An isoleucine on a β-strand, with a loop of arginines and aspartates just before it, marks the site addressed here on a Klebsiella diguanylate cyclase. The binder is a 90-residue helical minibinder.

Target sequence, possibly a single domain of the enzyme: MSKLLCDIDHFKRINDKYGHFQGDLVIQYVAGVLQDQVRRDDIVARTGGEEFALLLSDVGQQQAQLIAKRTRQTIINPGDVSSRVKLPESVTISIGLATTEDPKTV

Starting binder sequence: MSVENKIIILIKERKKQGDPILAAVAGKLYILLEMKLSDEEVDKLLKKVEKITDKKEKIKMFNEIVELMKENGIEFLGGKNFKNLLKNLQ

A model of the two together, with the target as the first chain:
């Protein structure tokens, strides 16, 4: 089982430069991308103003690293994303990863 | 055994038994343990969850944990499967 801790880079600066309404749009954008990245049994939660947690069931460290990389890339460059939130500038996130091996019950 | 490991085992066991509601409750307890609550607080809730067998009690516990998350500043955003599951039970 893997855990991703996500934080929006320079979020205070975005609020200071563009105002809290634009900061809220950035939060909505990141939340939407994270919800699209998770699978059947995964959990997404907003744990703070600019912080999110993902709990990825049955995902090992290597798979979690791939998910984290894809998530960062999608947030920077949404491609075909239907996120119609008009962002004031490009956004990046920082992702911390921790993997816990499943205990055996034998 | 650590409270964290108890939760991981509970998640796997409830999924295997076809009880996705209690598996989802256990996943939320994992987030609460990591972010806001002490091991003791989570272990008390975990002991309650382990005793639940009635469907109405499962839904009640799920809603109570969602409210506890909100009280602690944690907003559950959900996955597609959790929303469908809750809809089918209501």
């Amino acid at each position: 089982m893997s855990k991703l801790l996500c934080d929006i880079d320079h979020f205070k600066r975005i609020n200071d430069k563009y105002g809290h309404f634009q900061g809220d749009l950035v939060i909505q954008y990141v939340a939407g991308v994270l919800q699209d990245q998770v699978r059947r049994d995964d959990i997404v939660a907003r744990t703070g103003g600019e912080e999110f947690a993902l709990l990825l069931s049955d995902v090992g460290q290597q798979q979690a690293q791939l998910i984290a990389k894809r998530t960062r890339q999608t947030i920077i460059n949404p491609g075909d994303v239907s996120s119609r939130v008009k962002l004031p500038e490009s956004v990046t996130i920082s992702i911390g990863l921790a993997t816990t091996e499943d205990p055996k019950t034998v | 055994m650590s409270v964290e490991n108890k939760i991981i085992i509970l998640i796997k066991e409830r999924k295997k038994q076809g009880d996705p509601i209690l598996a989802a409750v256990a996943g939320k307890l994992y987030i609460l343990l990591e972010m806001k609550l002490s091991d003791e607080e989570v272990d008390k809730l975990l002991k309650k969850v382990e005793k639940i067998t009635d469907k109405k009690e499962k839904i009640k516990m799920f809603n109570e944990i969602v409210e506890l998350m909100k009280e602690n500043g944690i907003e559950f955003l959900g996955g597609k499967n959790f929303k469908n599951l809750l809809k089918n039970l209501q």

All structures and effects on binding described here come from computation rather than experiment.

In the starting model, binder I31 and F76 rest on that isoleucine, target I43. Binder helix 1 lies against target M1, T100, D102 and P103, while the binder loop spanning I74 to L77 follows target V44 to T47. Each mutant is made from, and compared with, the best design so far, termed the parent sequence.

G78→N may render the binder more potent at binding the target than the starting sequence, according to the prediction. The loop glycine only grazes target Q35 and V44, whereas asparagine hydrogen-bonds to the backbone of target D42 and V44 and lies against I43 and V44. These gains seem to outweigh a lost hydrogen bond from the binder L77 backbone to target Q35. This mutant becomes the parent sequence.

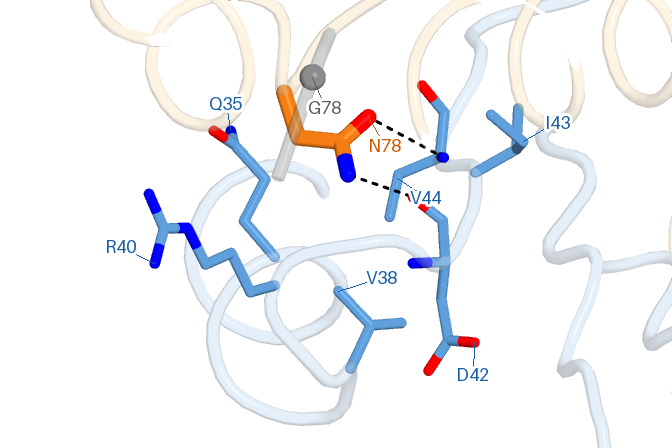
G78→N near target Q35, D42, I43 and V44, with the old side chain in gray, the new one in orange and target residues in blue. Here and below, any dashes link polar atoms that lie close in one sampled model; the discussion ignores those that don't recur across predictions.

Introduced into the binder, F76→Y gives a predicted affinity that is compromised. Either ring contacts target I43, so the contacts do not explain the loss, although the added hydroxyl may be poorly suited to a nonpolar surface.

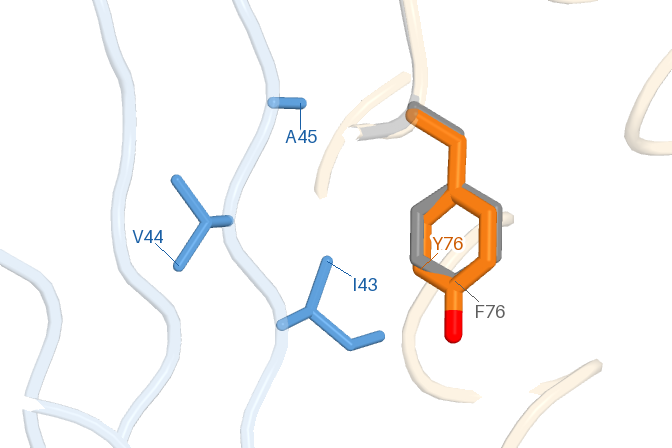
F76→Y beside target I43, V44 and A45.

For the M35→E mutant, modelled binding probably persists about unchanged. Glutamate retains this helix 2 position's contact with target T47 and adds a salt bridge to target K3, which may only repay the cost of desolvating the charges. The parent sequence is retained.

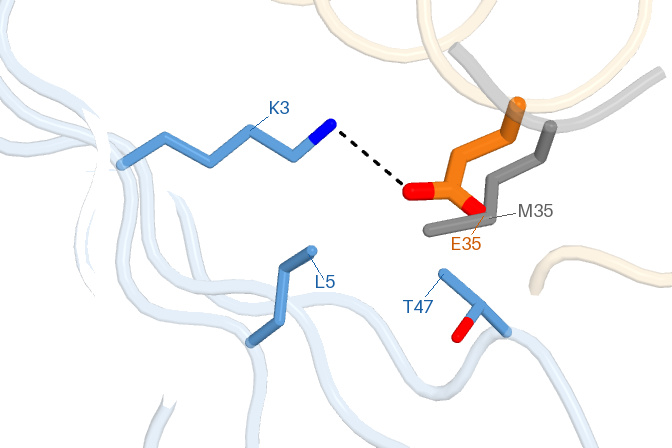
M35→E with target K3, L5 and T47.

A24→W is predicted to render the binder less potent at binding the target. The helix 2 alanine only just reaches target I43, and with tryptophan the complex cannot be modelled reliably. The indole may be too large for the space.

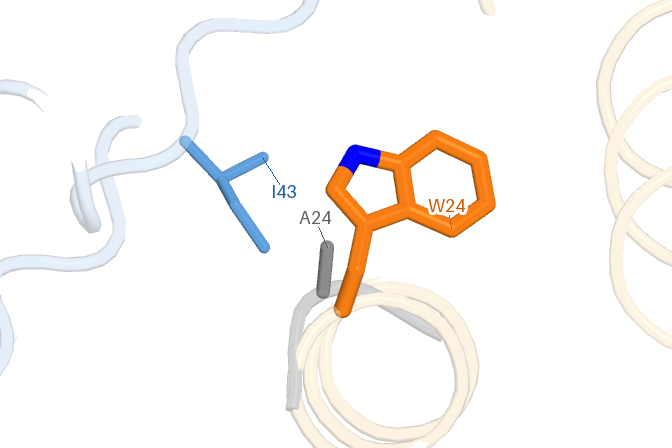
A24→W next to target I43.

Introduced together, I9→Y/G73→Q/I74→D give a computed affinity that is severely compromised. In the parent sequence, I9 contacts target P103, I74 contacts target T47, and G73 skims target R46 to G48. The mutant has no dependable placement. Replacing a nonpolar contact with a charge and restricting a flexible glycine are both plausible costs, but the substitutions cannot be judged separately.

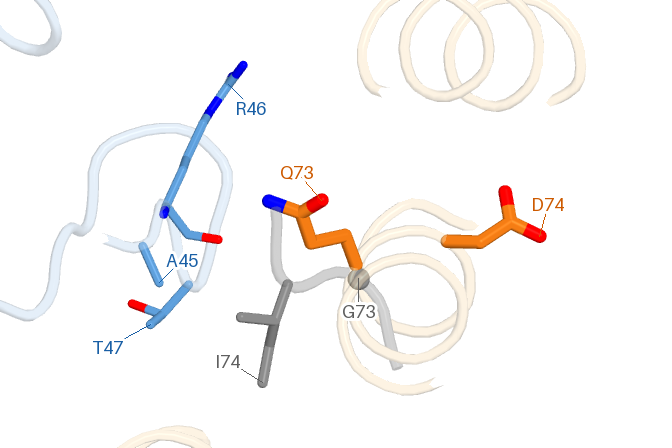
G73→Q/I74→D, superimposed on the pose of the parent sequence, with target A45, R46 and T47.

For the E34→Y/E75→D mutant, predicted binding deteriorates sharply. Binder E34 normally forms a salt bridge with target K3, and binder E75 shares a backbone hydrogen bond with target R46. Tyrosine cannot supply the charge, while aspartate could in principle keep the backbone bond, but the mutant's geometry is too uncertain to apportion the loss.

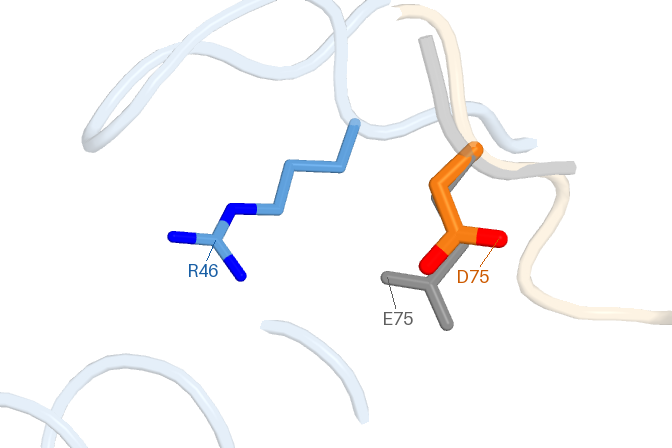
E75→D beside target R46.

I31→V is expected to render the binder less potent than the parent sequence. This helix 2 isoleucine sits on target I43, and valine, one carbon smaller, yields no well-defined complex. The contact may need the longer side chain's reach.

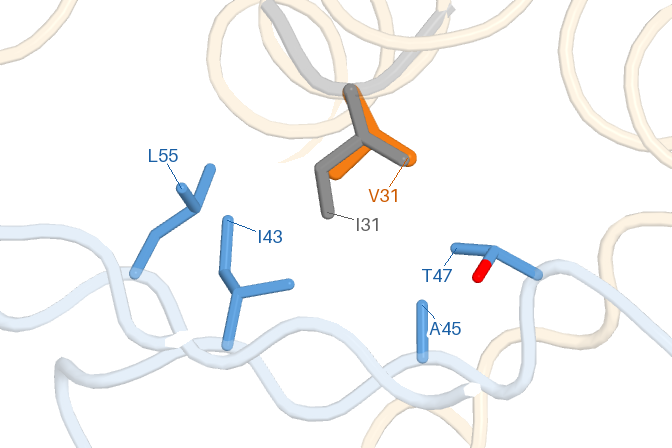
I31→V with target I43, A45, T47 and L55.

Introduced into the binder, L68→K/N78→G lowers the predicted affinity. Position 68, in helix 4, has no persistent target contact as either residue. Restoring glycine gives up the asparagine's contacts with target D42 and I43, while the binder backbone bonds to target Q35 and V44. The result is consistent with reversing the first mutant, though the lysine may contribute.

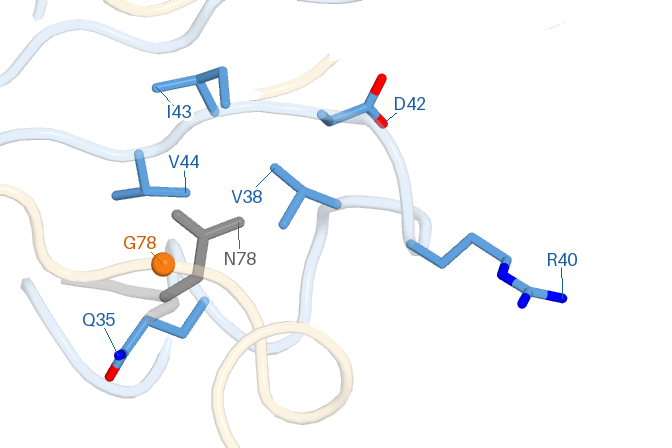
N78→G near target Q35, D42, I43 and V44.

For the K15→Y mutant, computed binding deteriorates greatly. The helix 1 lysine lies against target D41 and hydrogen-bonds to target S57, whereas the tyrosine mutant cannot be placed with confidence. A flexible cation presumably suits the acidic surroundings of target D41, D42 and D58 better than a bulky neutral ring.

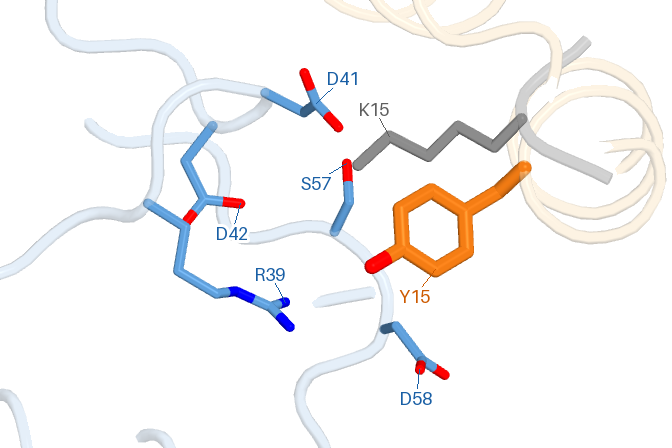
K15→Y among target R39, D41, D42, S57 and D58.

A24→I/M35→E may render the binder more potent in predicted binding. Isoleucine reaches target D41, which alanine does not, and E35 holds no steady contact. The binder shifts, bringing its E4, I8 and K28 to target T100, D102 and M1, respectively, while its I11 and Y30 leave M1 and its K15 loses the bond to target S57. Because M35→E alone is neutral, the gain probably depends on I24, which may fill space that tryptophan overfills. Both substitutions enter the parent sequence.

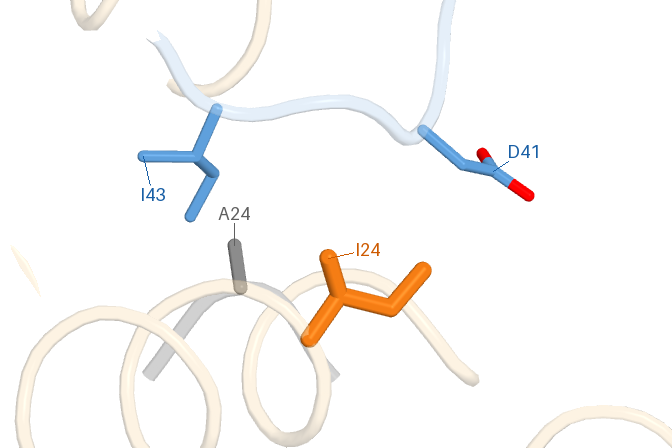
A24→I beside target D41 and I43.

Introduced together, K28→M/K48→E/N78→G give a modelled affinity that is improved. Binder K28 contacts target M1, I43 and L55 and hydrogen-bonds to target D41 and S57, whereas methionine merely brushes I43. Binder position 48 has no stable contact either way, and G78 bonds through its backbone to target Q35 and V44. The pose shifts again: binder I24 meets target I43, and binder K15 and Y30 regain target S57 and M1, although some other contacts lapse. Removing a charge from a largely nonpolar patch may help, but no substitution is isolated. All three are carried forward.

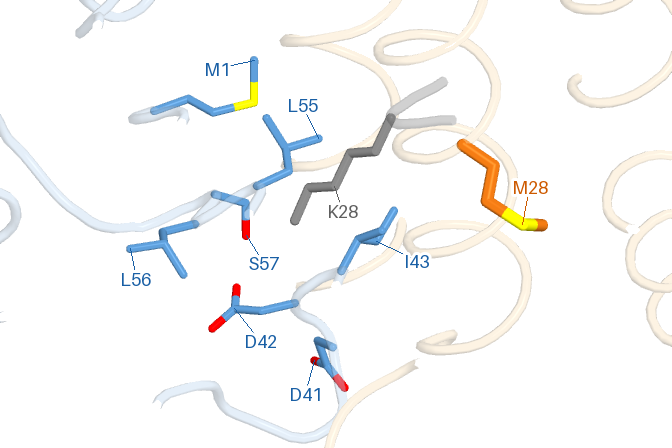
K28→M with target M1, D41, I43, L55 and S57.

For the I74→W/G79→H/K80→A mutant, binding is predicted to deteriorate. Tryptophan spreads from target T47 onto A45, R46 and A53, and histidine reaches target V38, R39 and R40. Alanine, however, lacks the backbone bond to target Q35 and the contact with target D36 that K80 makes. That loss, or strain from bulkier loop residues, may outweigh the added contacts.

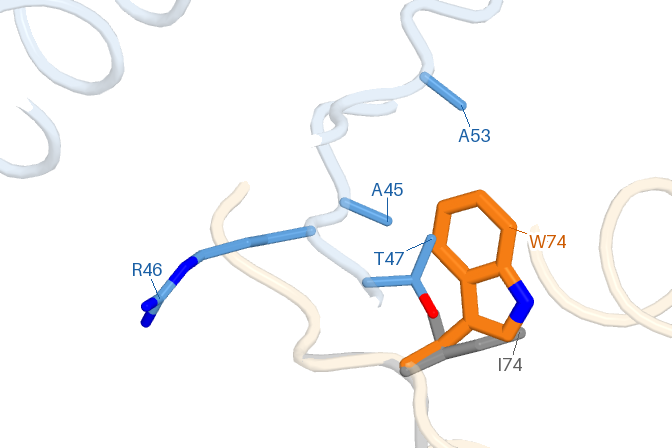
I74→W against target A45, R46, T47 and A53.

E4→L/E75→Q/F76→P is computed to render the binder less potent. Binder position 4 has little contact before or after, and Q75 preserves the backbone bond to target R46. Proline gives up the ring's contact with target I43, and binder K12, K15 and I24 lose contacts with target D102, S57 and D41, respectively. The missing ring is a plausible cause, though it is not tested alone in this mutant.

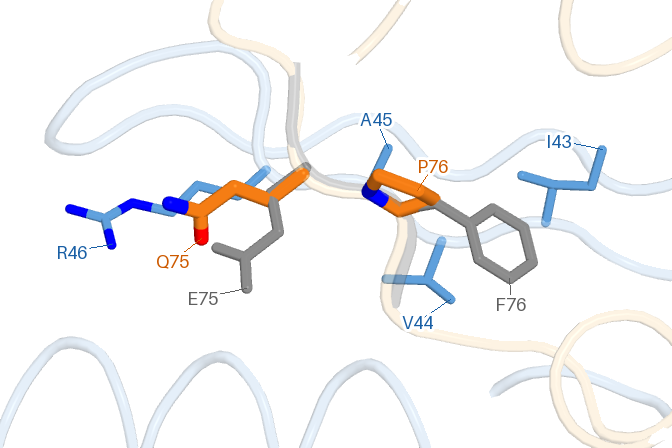
E75→Q/F76→P along target I43 to R46.

Introduced into the binder, I9→Y/L77→M/G79→Y gives an expected affinity that is compromised. Y9 scarcely meets target P103, on which I9 rests. M77 keeps the leucine's backbone bonds and its packing with target V44 and F52, but exchanges packing on target Q35 for A31. Y79 reaches target R39 and R40, while binder I24 loses target D41 and binder G78 loses its bond to Q35. Any of the three could be responsible.

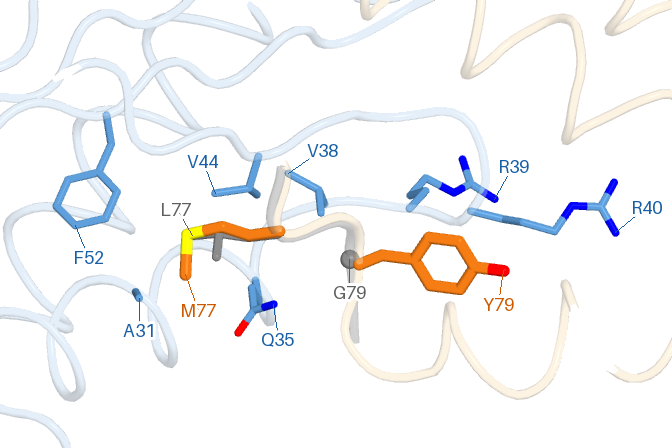
L77→M/G79→Y with target A31, Q35, R39, R40, V44 and F52.

For the F76→A mutant, predicted binding deteriorates drastically. Alanine no longer covers target I43 and only skims V44 and A45. New contacts from binder E35, G79 and N81 to target T47, D42 and R40 do not compensate, suggesting that the phenyl ring is a principal anchor.

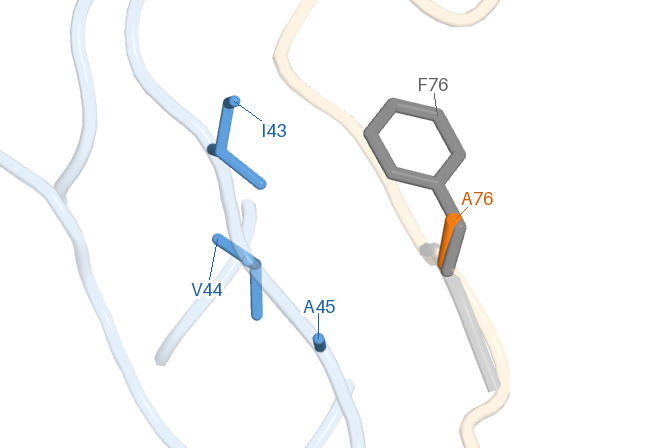
F76→A beside target I43, V44 and A45.

F82→I may leave the binder about as potent as the parent sequence in predicted binding. The helix 5 phenylalanine has only glancing contact with target R40, and isoleucine has none that persists, as fits a peripheral position. The substitution is not adopted.

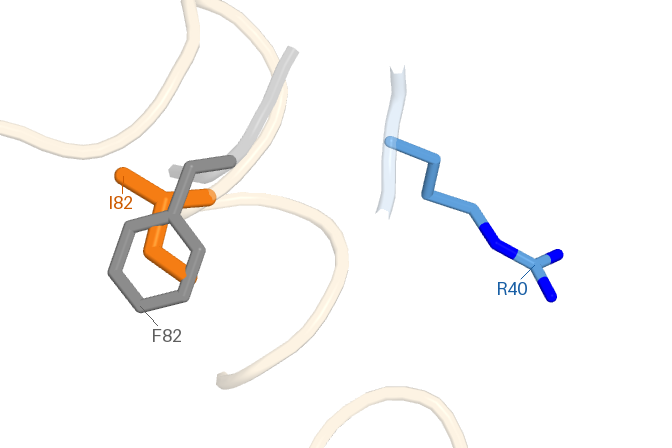
F82→I near target R40.

The best design overall is A24→I/K28→M/M35→E/K48→E, with position 78 back at glycine. It is predicted to bind far better than the starting sequence, and its interface is modelled with confidence.

Final binder sequence: MSVENKIIILIKERKKQGDPILAIVAGMLYILLEEKLSDEEVDKLLKEVEKITDKKEKIKMFNEIVELMKENGIEFLGGKNFKNLLKNLQ

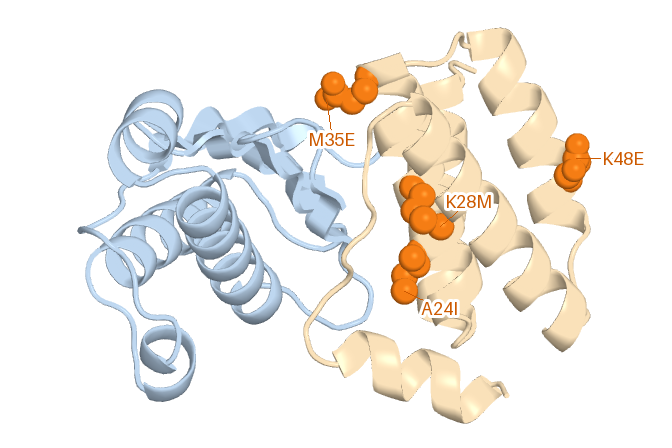
The final complex, with the target in pale blue, the binder in pale orange and the side chains that differ from the start as orange spheres.

The predictions favor a binder that surrounds target I43 with closely fitted nonpolar side chains: phenylalanine at 76 and isoleucine at 31 and 24, with methionine replacing lysine at nearby 28 in the best design. Alongside, binder E75, L77, G78 and K80 form backbone hydrogen bonds with target R46, V44 and Q35, and the L77 side chain lies on target V44 and F52. Binder I8, I9 and Y30 extend the packing over target M1, L55 and P103. Complementary charges complete the interface, with the clearest support for binder K15 near target D41 and D58; binder K12 and E34 also pair with target D102 and K3.

The predictions disfavor shrinking binder position 31 or 76, adding a hydroxyl at 76, and placing tryptophan at 24 or tyrosine at 15. Mutants with aromatic residues at 9, 34, 74 or 79 also fare worse, although these occur only in combinations. Against this target, the fit around I43 appears to matter more than added contact at the edges.